# A nanobody against UDP-4-amino-4,6-dideoxy-N-acetyl-beta-L-altrosamine N-acetyltransferase

A proline near the N-terminus marked the binding site on this Pseudomonadota acetyltransferase, its ring ringed by aromatic side chains of the starting nanobody. All structures were modelled, and every verdict on binding was a prediction from those models, not a measurement.

Target: MKQRVIKFRPLEESDLEEILTWRNSPDVRKNMYTSHEISLDEHKSWFSSMSKDRSKEYFLAELNGEPAGVVGFTDINRIPGIASWAFYASPNAVRGTGSLMEYRALEHAFTELDLHKLCCEVLGFNQPVVKLHSKFGFKVEGTHRDAFFNGTEYHDVVHLGIFSHEWKGIRNLMKDKLRVYEENE

Starting nanobody: QVQLVESGGGPVEAGGSLRLSCAASGRPLSRAIMAWFRQAPGKEREFLSVLWLYNNYTSIADSVKGRFTMSRDPAKITVYLQMNGLKPEDTAVYYCAADGSYFNSGYPDPDRYDDWGQGTQVTVSS

Predicted structure:
């Protein structure tokens, strides 16, 4: 049985050039709200702003010690215990990396951040990601029609959410299905 | 409220070593980050190192990388700063800081920390 260790660490300034190449790749960029390639200066400015924002946590996801993707938690509001999240995998990541990152993100949200609810938004044409979230127990809460304009076409935005108690009800099954090894030492 | 107490400072000759300790007490810190800063006379507080208690993630400032090491006692909420190859430029008051809420990339900013110790003086003679 092959063990998979998925860990998060804070993004650091030294990561920015590598992850920018991931973010600007066609496969990642097409699914994001920003329509232009991001310059290194823009990325550094984002990092500086994000680092000062207590409502945001961004991580480098590592699979067996190798960089695998970026996971961000945003709009973290600790009083109601609600936040949003988004992610992208490295275009070079092995098959299944997105599922491992989502498992770890839900664990972070509900066991480290101690949230009540985790939310996300997905562009309506990105049905593979909607299906991925649904597999992990996210439920579609609504579709905002034509809520995104890419400069040429309007697209729907799908809103999803999951509660802490819903994740706790399936987390062990998902851990076994994904063969996740947790190093909680 | 968390109380932080630094110890282990004092005079040392250039090239020498010191090990600083920071003991935490009060409420539980299982998800806390703990950091070391220093402040030389007439200068702003300088980030040295951070340790994220729940997964033992550490980061060391470039200015002291290779000479300083941060660690923790797994049995209690105590962190250490091992300082080797000390130089007169390392003379400063050394502070321990903690933040119990959450962790992000802003850990080098002293304004992110809610709790601070009183500091311990390190004086490196030539």
């Amino acid at each position: 049985m092959k063990q998979r260790v998925i860990k998060f660490r804070p993004l650091e300034e030294s990561d920015l050039e590598e992850i920018l190449t991931w973010r600007n790749s066609p496969d990642v960029r097409k699914n994001m709200y920003t329509s232009h390639e991001i310059s290194l200066d823009e990325h550094k400015s984002w990092f500086s702003s994000m680092s000062k924002d207590r409502s945001k946590e961004y991580f480098l996801a590592e699979l067996n010690g190798e960089p695998a993707g970026v996971v961000g938690f945003t709009d973290i509001n600790r009083i109601p215990g609600i936040a949003s999240w988004a992610f992208y995998a490295s275009p070079n990541a092995v098959r299944g990396t997105g599922s491992l990152m989502e498992y770890r993100a839900l664990e972070h949200a509900f066991t480290e951040l101690d949230l009540h609810k985790l939310c996300c938004e997905v562009l309506g044409f990105n049905q593979p990601v909607v299906k991925l979230h649904s597999k992990f127990g996210f439920k579609v809460e609504g579709t905002h029609r034509d809520a995104f304009f890419n400069g040429t076409e309007y697209h729907d935005v799908v809103h999803l959410g999951i509660f802490s108690h819903e994740w706790k009800g399936i987390r062990n099954l998902m851990k076994d299905k994904l063969r996740v090894y947790e190093e909680n030492e | 409220q968390v109380q932080l107490v630094e110890s282990g400072g004092g005079p040392v000759e250039a090239g020498g070593s010191l090990r600083l300790s920071c003991a935490a007490s009060g409420r539980p810190l299982s998800r806390a980050i703990m950091a070391w800063f220093r402040q030389a006379p007439g200068k702003e507080r300088e980030f040295l190192s951070v340790l994220w208690l729940y997964n033992n993630y550490t980061s060391i400032a470039d200015s002291v990388k290779g000479r300083f090491t941060m660690s923790r006692d797994p049995a209690k909420i105590t962190v250490y700063l091992q300082m080797n190859g000390l130089k007169p430029e390392d003379t400063a008051v050394y502070y321990c800081a903690a933040d119990g809420s959450y962790f992000n990339s802003g850990y080098p900013d002293p304004d992110r920390y809610d709790d601070w110790g009183q500091g311990t003086q390190v004086t490196v003679s030539s």

Numbering is sequential along each chain, rather than by an antibody scheme. Every replacement was in the binder. Each candidate was built on and compared with the best design so far, called the template.

Candidate 1. N56D+Y57W+S101Y gave a predicted gain and became the template. In CDR2, W57 kept the tyrosine's packing on target R9 and P10 but gave up its hydrogen bond to target E12. In CDR3, Y101 kept a backbone hydrogen bond to target R78 and added packing against it. Position 56 had no steady contact before or after. The larger rings may have buried more surface, though neither was tested alone.

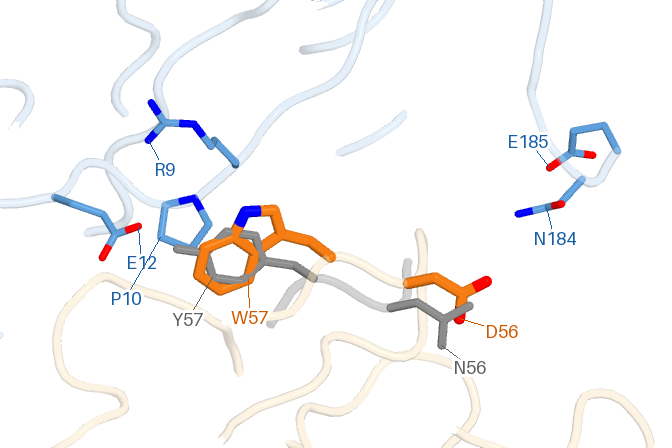
Y57W and N56D with target R9, P10, E12 and E185, showing old side chains in gray, new ones in orange and target residues in blue. These views use one predicted model apiece and draw its polar contacts as dashes; only those that persist from model to model count as bonds in the text.

Candidate 2. Y102F+S105G ranked about level, so the template stayed. The pose shifted: CDR3 position 102 traded a hydrogen bond to target R54 and packing on target R54 and E57 for packing on target P10. G105 only grazed target F47, where serine had packed. New contacts, such as binder W52 on target F8, may have offset the losses.

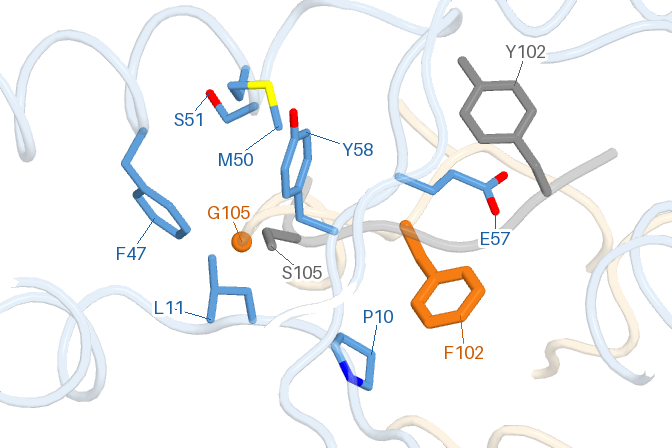
S105G and Y102F with target P10, L11, F47 and E57.

Candidate 3. S105T+Y107Q was strongly disfavored by the calculation and could not be placed reliably on the target. In the template's CDR3, S105 packed on target F47, while Y107 packed on target P10 and hydrogen-bonded to target E12. Glutamine offers no ring to lay against proline, and branched threonine may have crowded its neighbors.

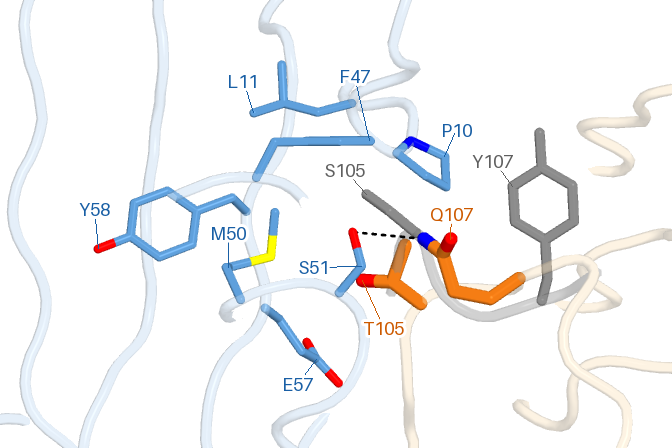
S105T and Y107Q with target P10, L11 and F47.

Candidate 4. R31Y+Y102R ranked far lower, with no dependable binding geometry. R31 in CDR1 had rested on target E112, and Y102 against target R54 and E57. The pair removed a positive charge beside a glutamate and introduced one beside an arginine, and either could have hurt.

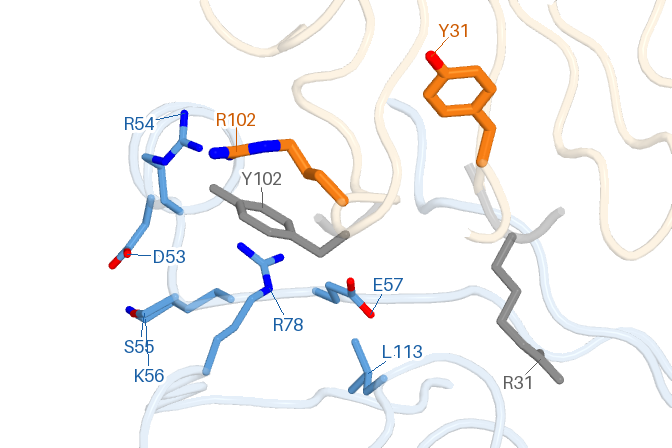
Y102R and R31Y with target R54, E57 and R78.

Candidate 5. D56S+S59G+Y107D brought a large predicted loss and an uncertain pose. In CDR2, D56 had no steady partner and S59 only brushed target E12. Y107D was the likeliest cause, since it took the ring off target P10 and could set a negative charge against target E12.

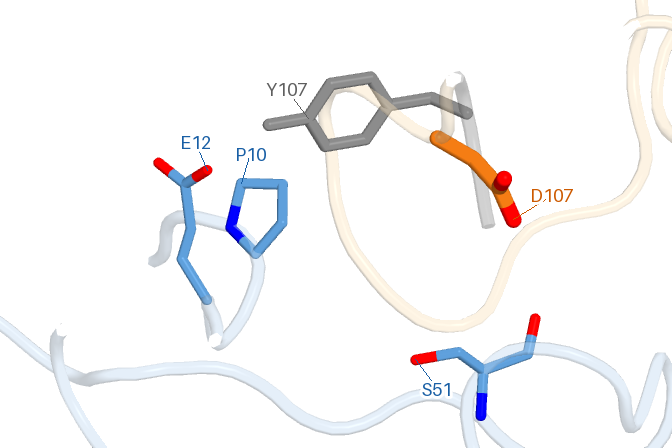
Y107D, laid onto the template's pose, with target P10, E12 and S51.

Candidate 6. D56K+N104G was expected to be a stronger binder and became the template. K56 just reached target E185, the acidic C-terminus, which should suit lysine better than aspartate. N104 in CDR3 had hydrogen-bonded to the backbone of target D53 and K56 and packed on target E57, whereas G104 merely brushed target P10. Contacts alone did not explain the gain, though glycine may have eased the loop's conformation.

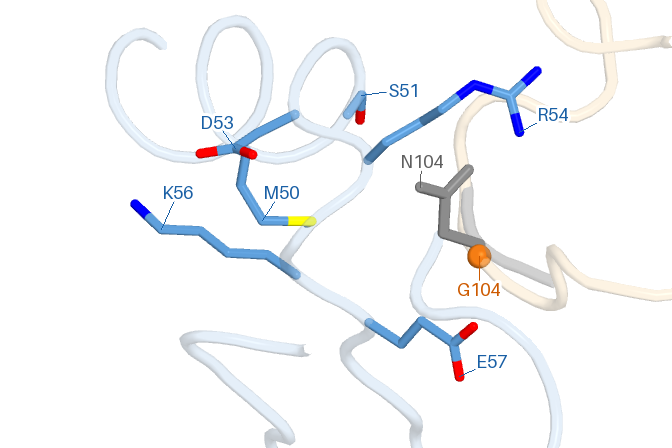
N104G with target D53, K56 and E57.

Candidate 7. For G106A+D114W, the calculation gave a large loss and no convincing complex. In CDR3, G106 had lain lightly against target S51, and D114 had formed a salt bridge with target R54. Tryptophan cannot supply that charge, and even alanine's methyl group may have strained a turn suited to glycine.

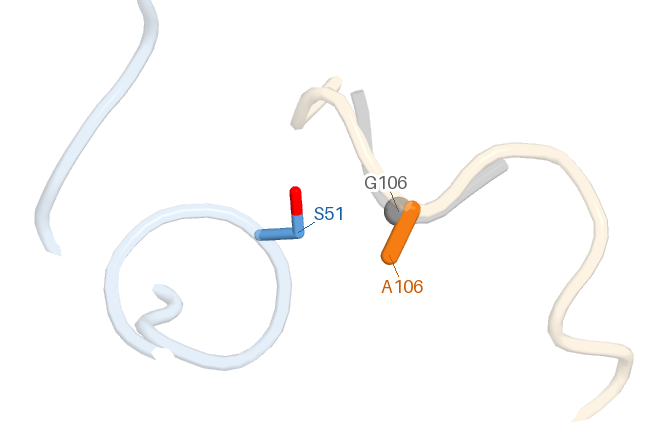
G106A with target S51.

Candidate 8. W57I+Y107Q ranked much lower, and its position on the target was unresolved. Both original rings had packed on target P10, with W57 also covering target R9 and Y107 bonding to target E12. Losing both flat faces probably undid this patch, but their separate contributions remained unknown.

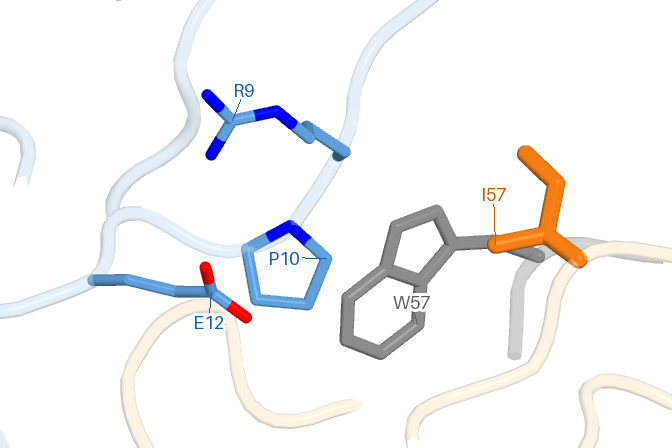
W57I, laid onto the template's pose, with target R9, P10 and E12.

Candidate 9. D99Y+Y113N was expected to be a far weaker binder, and no reliable pose emerged. Neither CDR3 residue had made steady contact with the target, so the interface offered no explanation. They may have supported the loop from within.

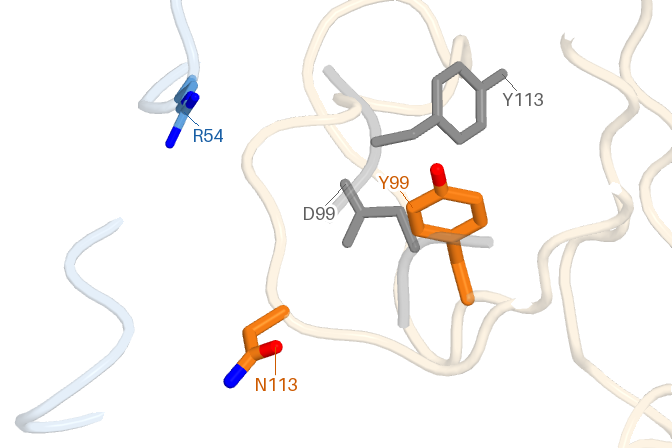
D99Y and Y113N with target R54.

Candidate 10. Y54E+S59K+G104S was disfavored by the calculation. In CDR2, Y54 had packed on and hydrogen-bonded to target E112, and E54 instead put like charges together. K59 gained a salt bridge with target E12, while S104 touched target P10 as lightly as glycine had. The repulsion and lost ring plausibly outweighed the new bridge.

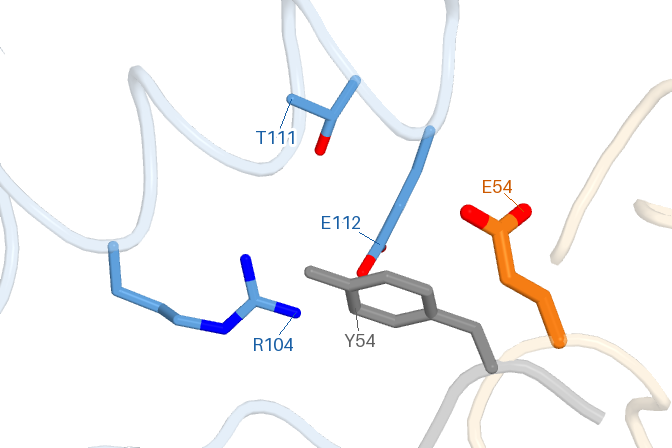
Y54E with target R104, T111 and E112.

Candidate 11. F103E+G104L+G106T produced a large predicted loss, leaving the pose in doubt. F103 in CDR3 had packed on target E57, F59 and L113, with a backbone hydrogen bond to target E57. Glutamate was a poor chemical match for that greasy and acidic surface, and replacing both glycines may also have distorted the loop.

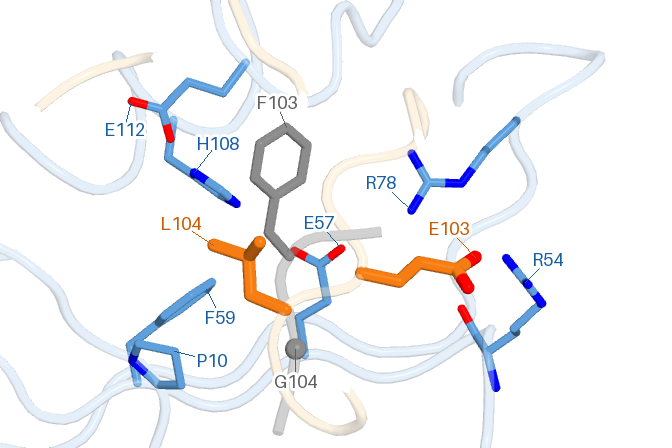
F103E and G104L, laid onto the template's pose, with target P10, E57 and F59.

Candidate 12. F103W+D111S ranked lower. W103 only skimmed target E57, losing phenylalanine's packing and backbone hydrogen bond, although binder Y102 now packed there. CDR3 position 111 grazed target R54 both before and after. The larger ring apparently fitted poorly, though removing a negative charge near the arginine may have contributed.

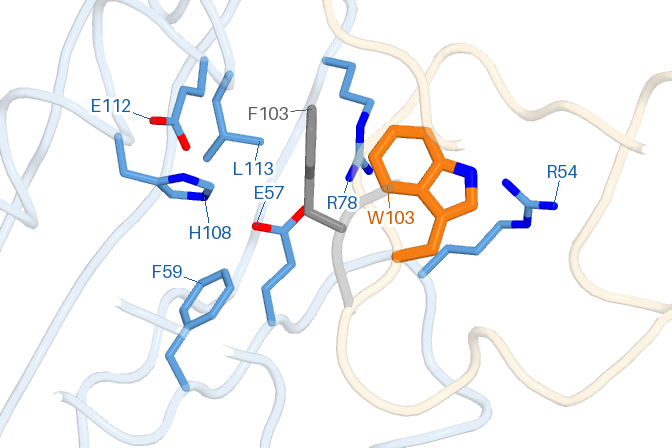
F103W with target E57, F59 and L113.

Candidate 13. With D99E+G106T, predicted binding fell sharply and no pose was trustworthy. D99 had lacked a steady target partner, and G106 had only brushed target S51. Both positions had appeared in earlier large losses, which hinted at a role in loop shape without isolating either.

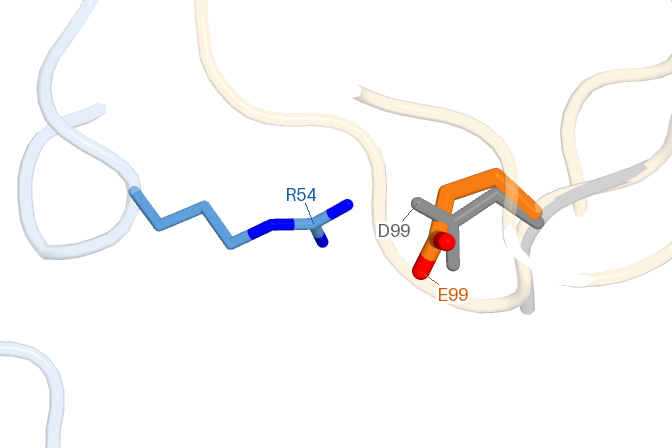
D99E, laid onto the template's pose, with target R54.

Candidate 14. Y54F+N55Y+Y113F was heavily disfavored, and the model found no secure placement. Y54F removed the hydroxyl available for bonding to target E112. N55Y put a bulky ring in CDR2 where asparagine had hydrogen-bonded to the backbone of target F8. Y113 had no steady target contact, but an internal effect could not be excluded.

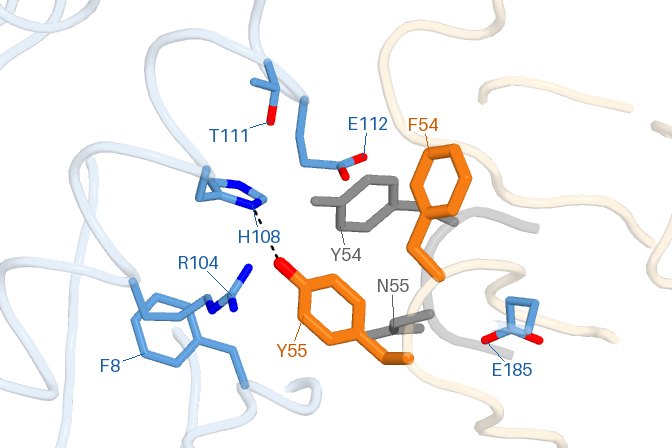
Y54F and N55Y with target F8, T111 and E112.

Candidate 15. S30H+N55L ranked higher and became the template. L55 exchanged the hydrogen bond to target F8 for packing on target P10 and F59, a hydrophobic surface suited to leucine. Binder R31 gained salt bridges with target E57 and E112, and binder W52 a hydrogen bond to target E112, while binder F103 left target F59. Position 30 in CDR1 had no steady contact either way, making leucine the likelier but unproven contributor.

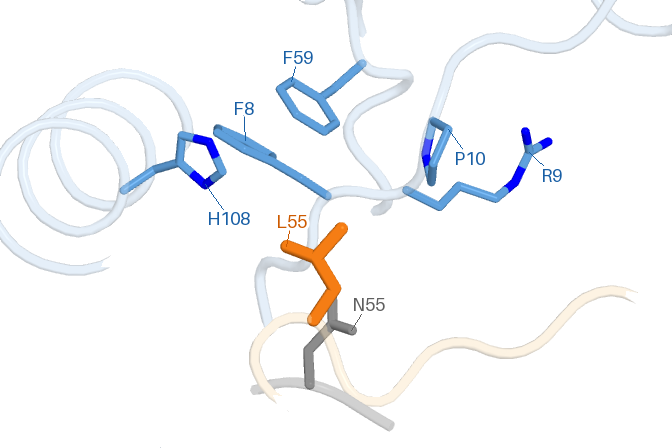
N55L with target F8, P10 and F59.

Candidate 16. F103R+S105A was expected to bind much more weakly. R103 kept the backbone bond to target E57 but packed against like-charged target R54. A105 still packed on target F47 but lost serine's hydrogen bond to the backbone of target L11. The R31 and W52 gains of candidate 15 vanished, and new salt bridges from binder K56 to target E185 and binder D114 to target R54 apparently did not compensate.

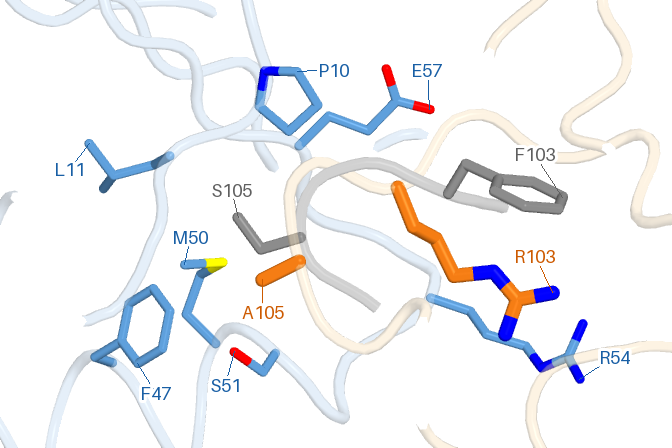
S105A and F103R with target L11, F47, R54 and E57.

Candidate 15 was the best design overall, carrying S30H+N55L+N56K+Y57W+S101Y+N104G relative to the start. It ranked far higher than the starting nanobody, with a confidently modelled interface.

Final nanobody: QVQLVESGGGPVEAGGSLRLSCAASGRPLHRAIMAWFRQAPGKEREFLSVLWLYLKWTSIADSVKGRFTMSRDPAKITVYLQMNGLKPEDTAVYYCAADGYYFGSGYPDPDRYDDWGQGTQVTVSS

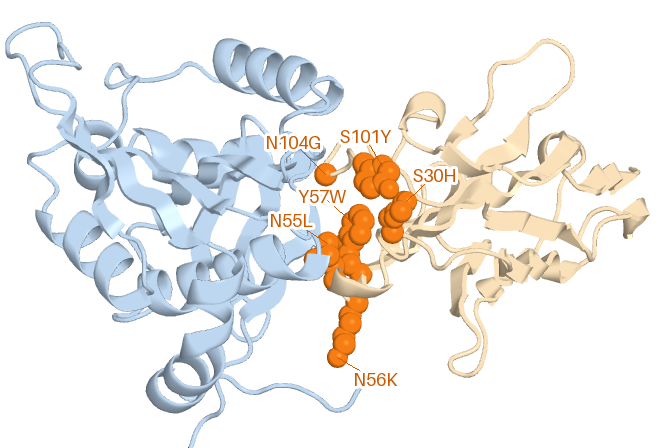
The final complex, with the target pale blue, the binder pale orange and side chains that differ from the start as orange spheres.

The predictions favored covering target P10 and its neighbors R9 and F59 with aromatic and hydrophobic side chains: binder W52, L55, W57 and Y107, the last also bonding to target E12. The acidic side of the site suited binder R31 against target E57 and E112, Y54 against target T111 and E112, and K56 near target E185. In CDR3, the favored design placed Y101 on target R78, Y102 on target R54, F103 beside target E57 and a small hydrogen-bonding S105 by target L11 and F47, with glycines at 104 and 106.

The calculation disfavored candidates that removed the ring at binder position 107, replaced F103, enlarged G106, changed D99 or Y113, or added acids near target E12 or E112 or arginines near target R54. Because replacements always came in groups, these preferences were inferences from combinations.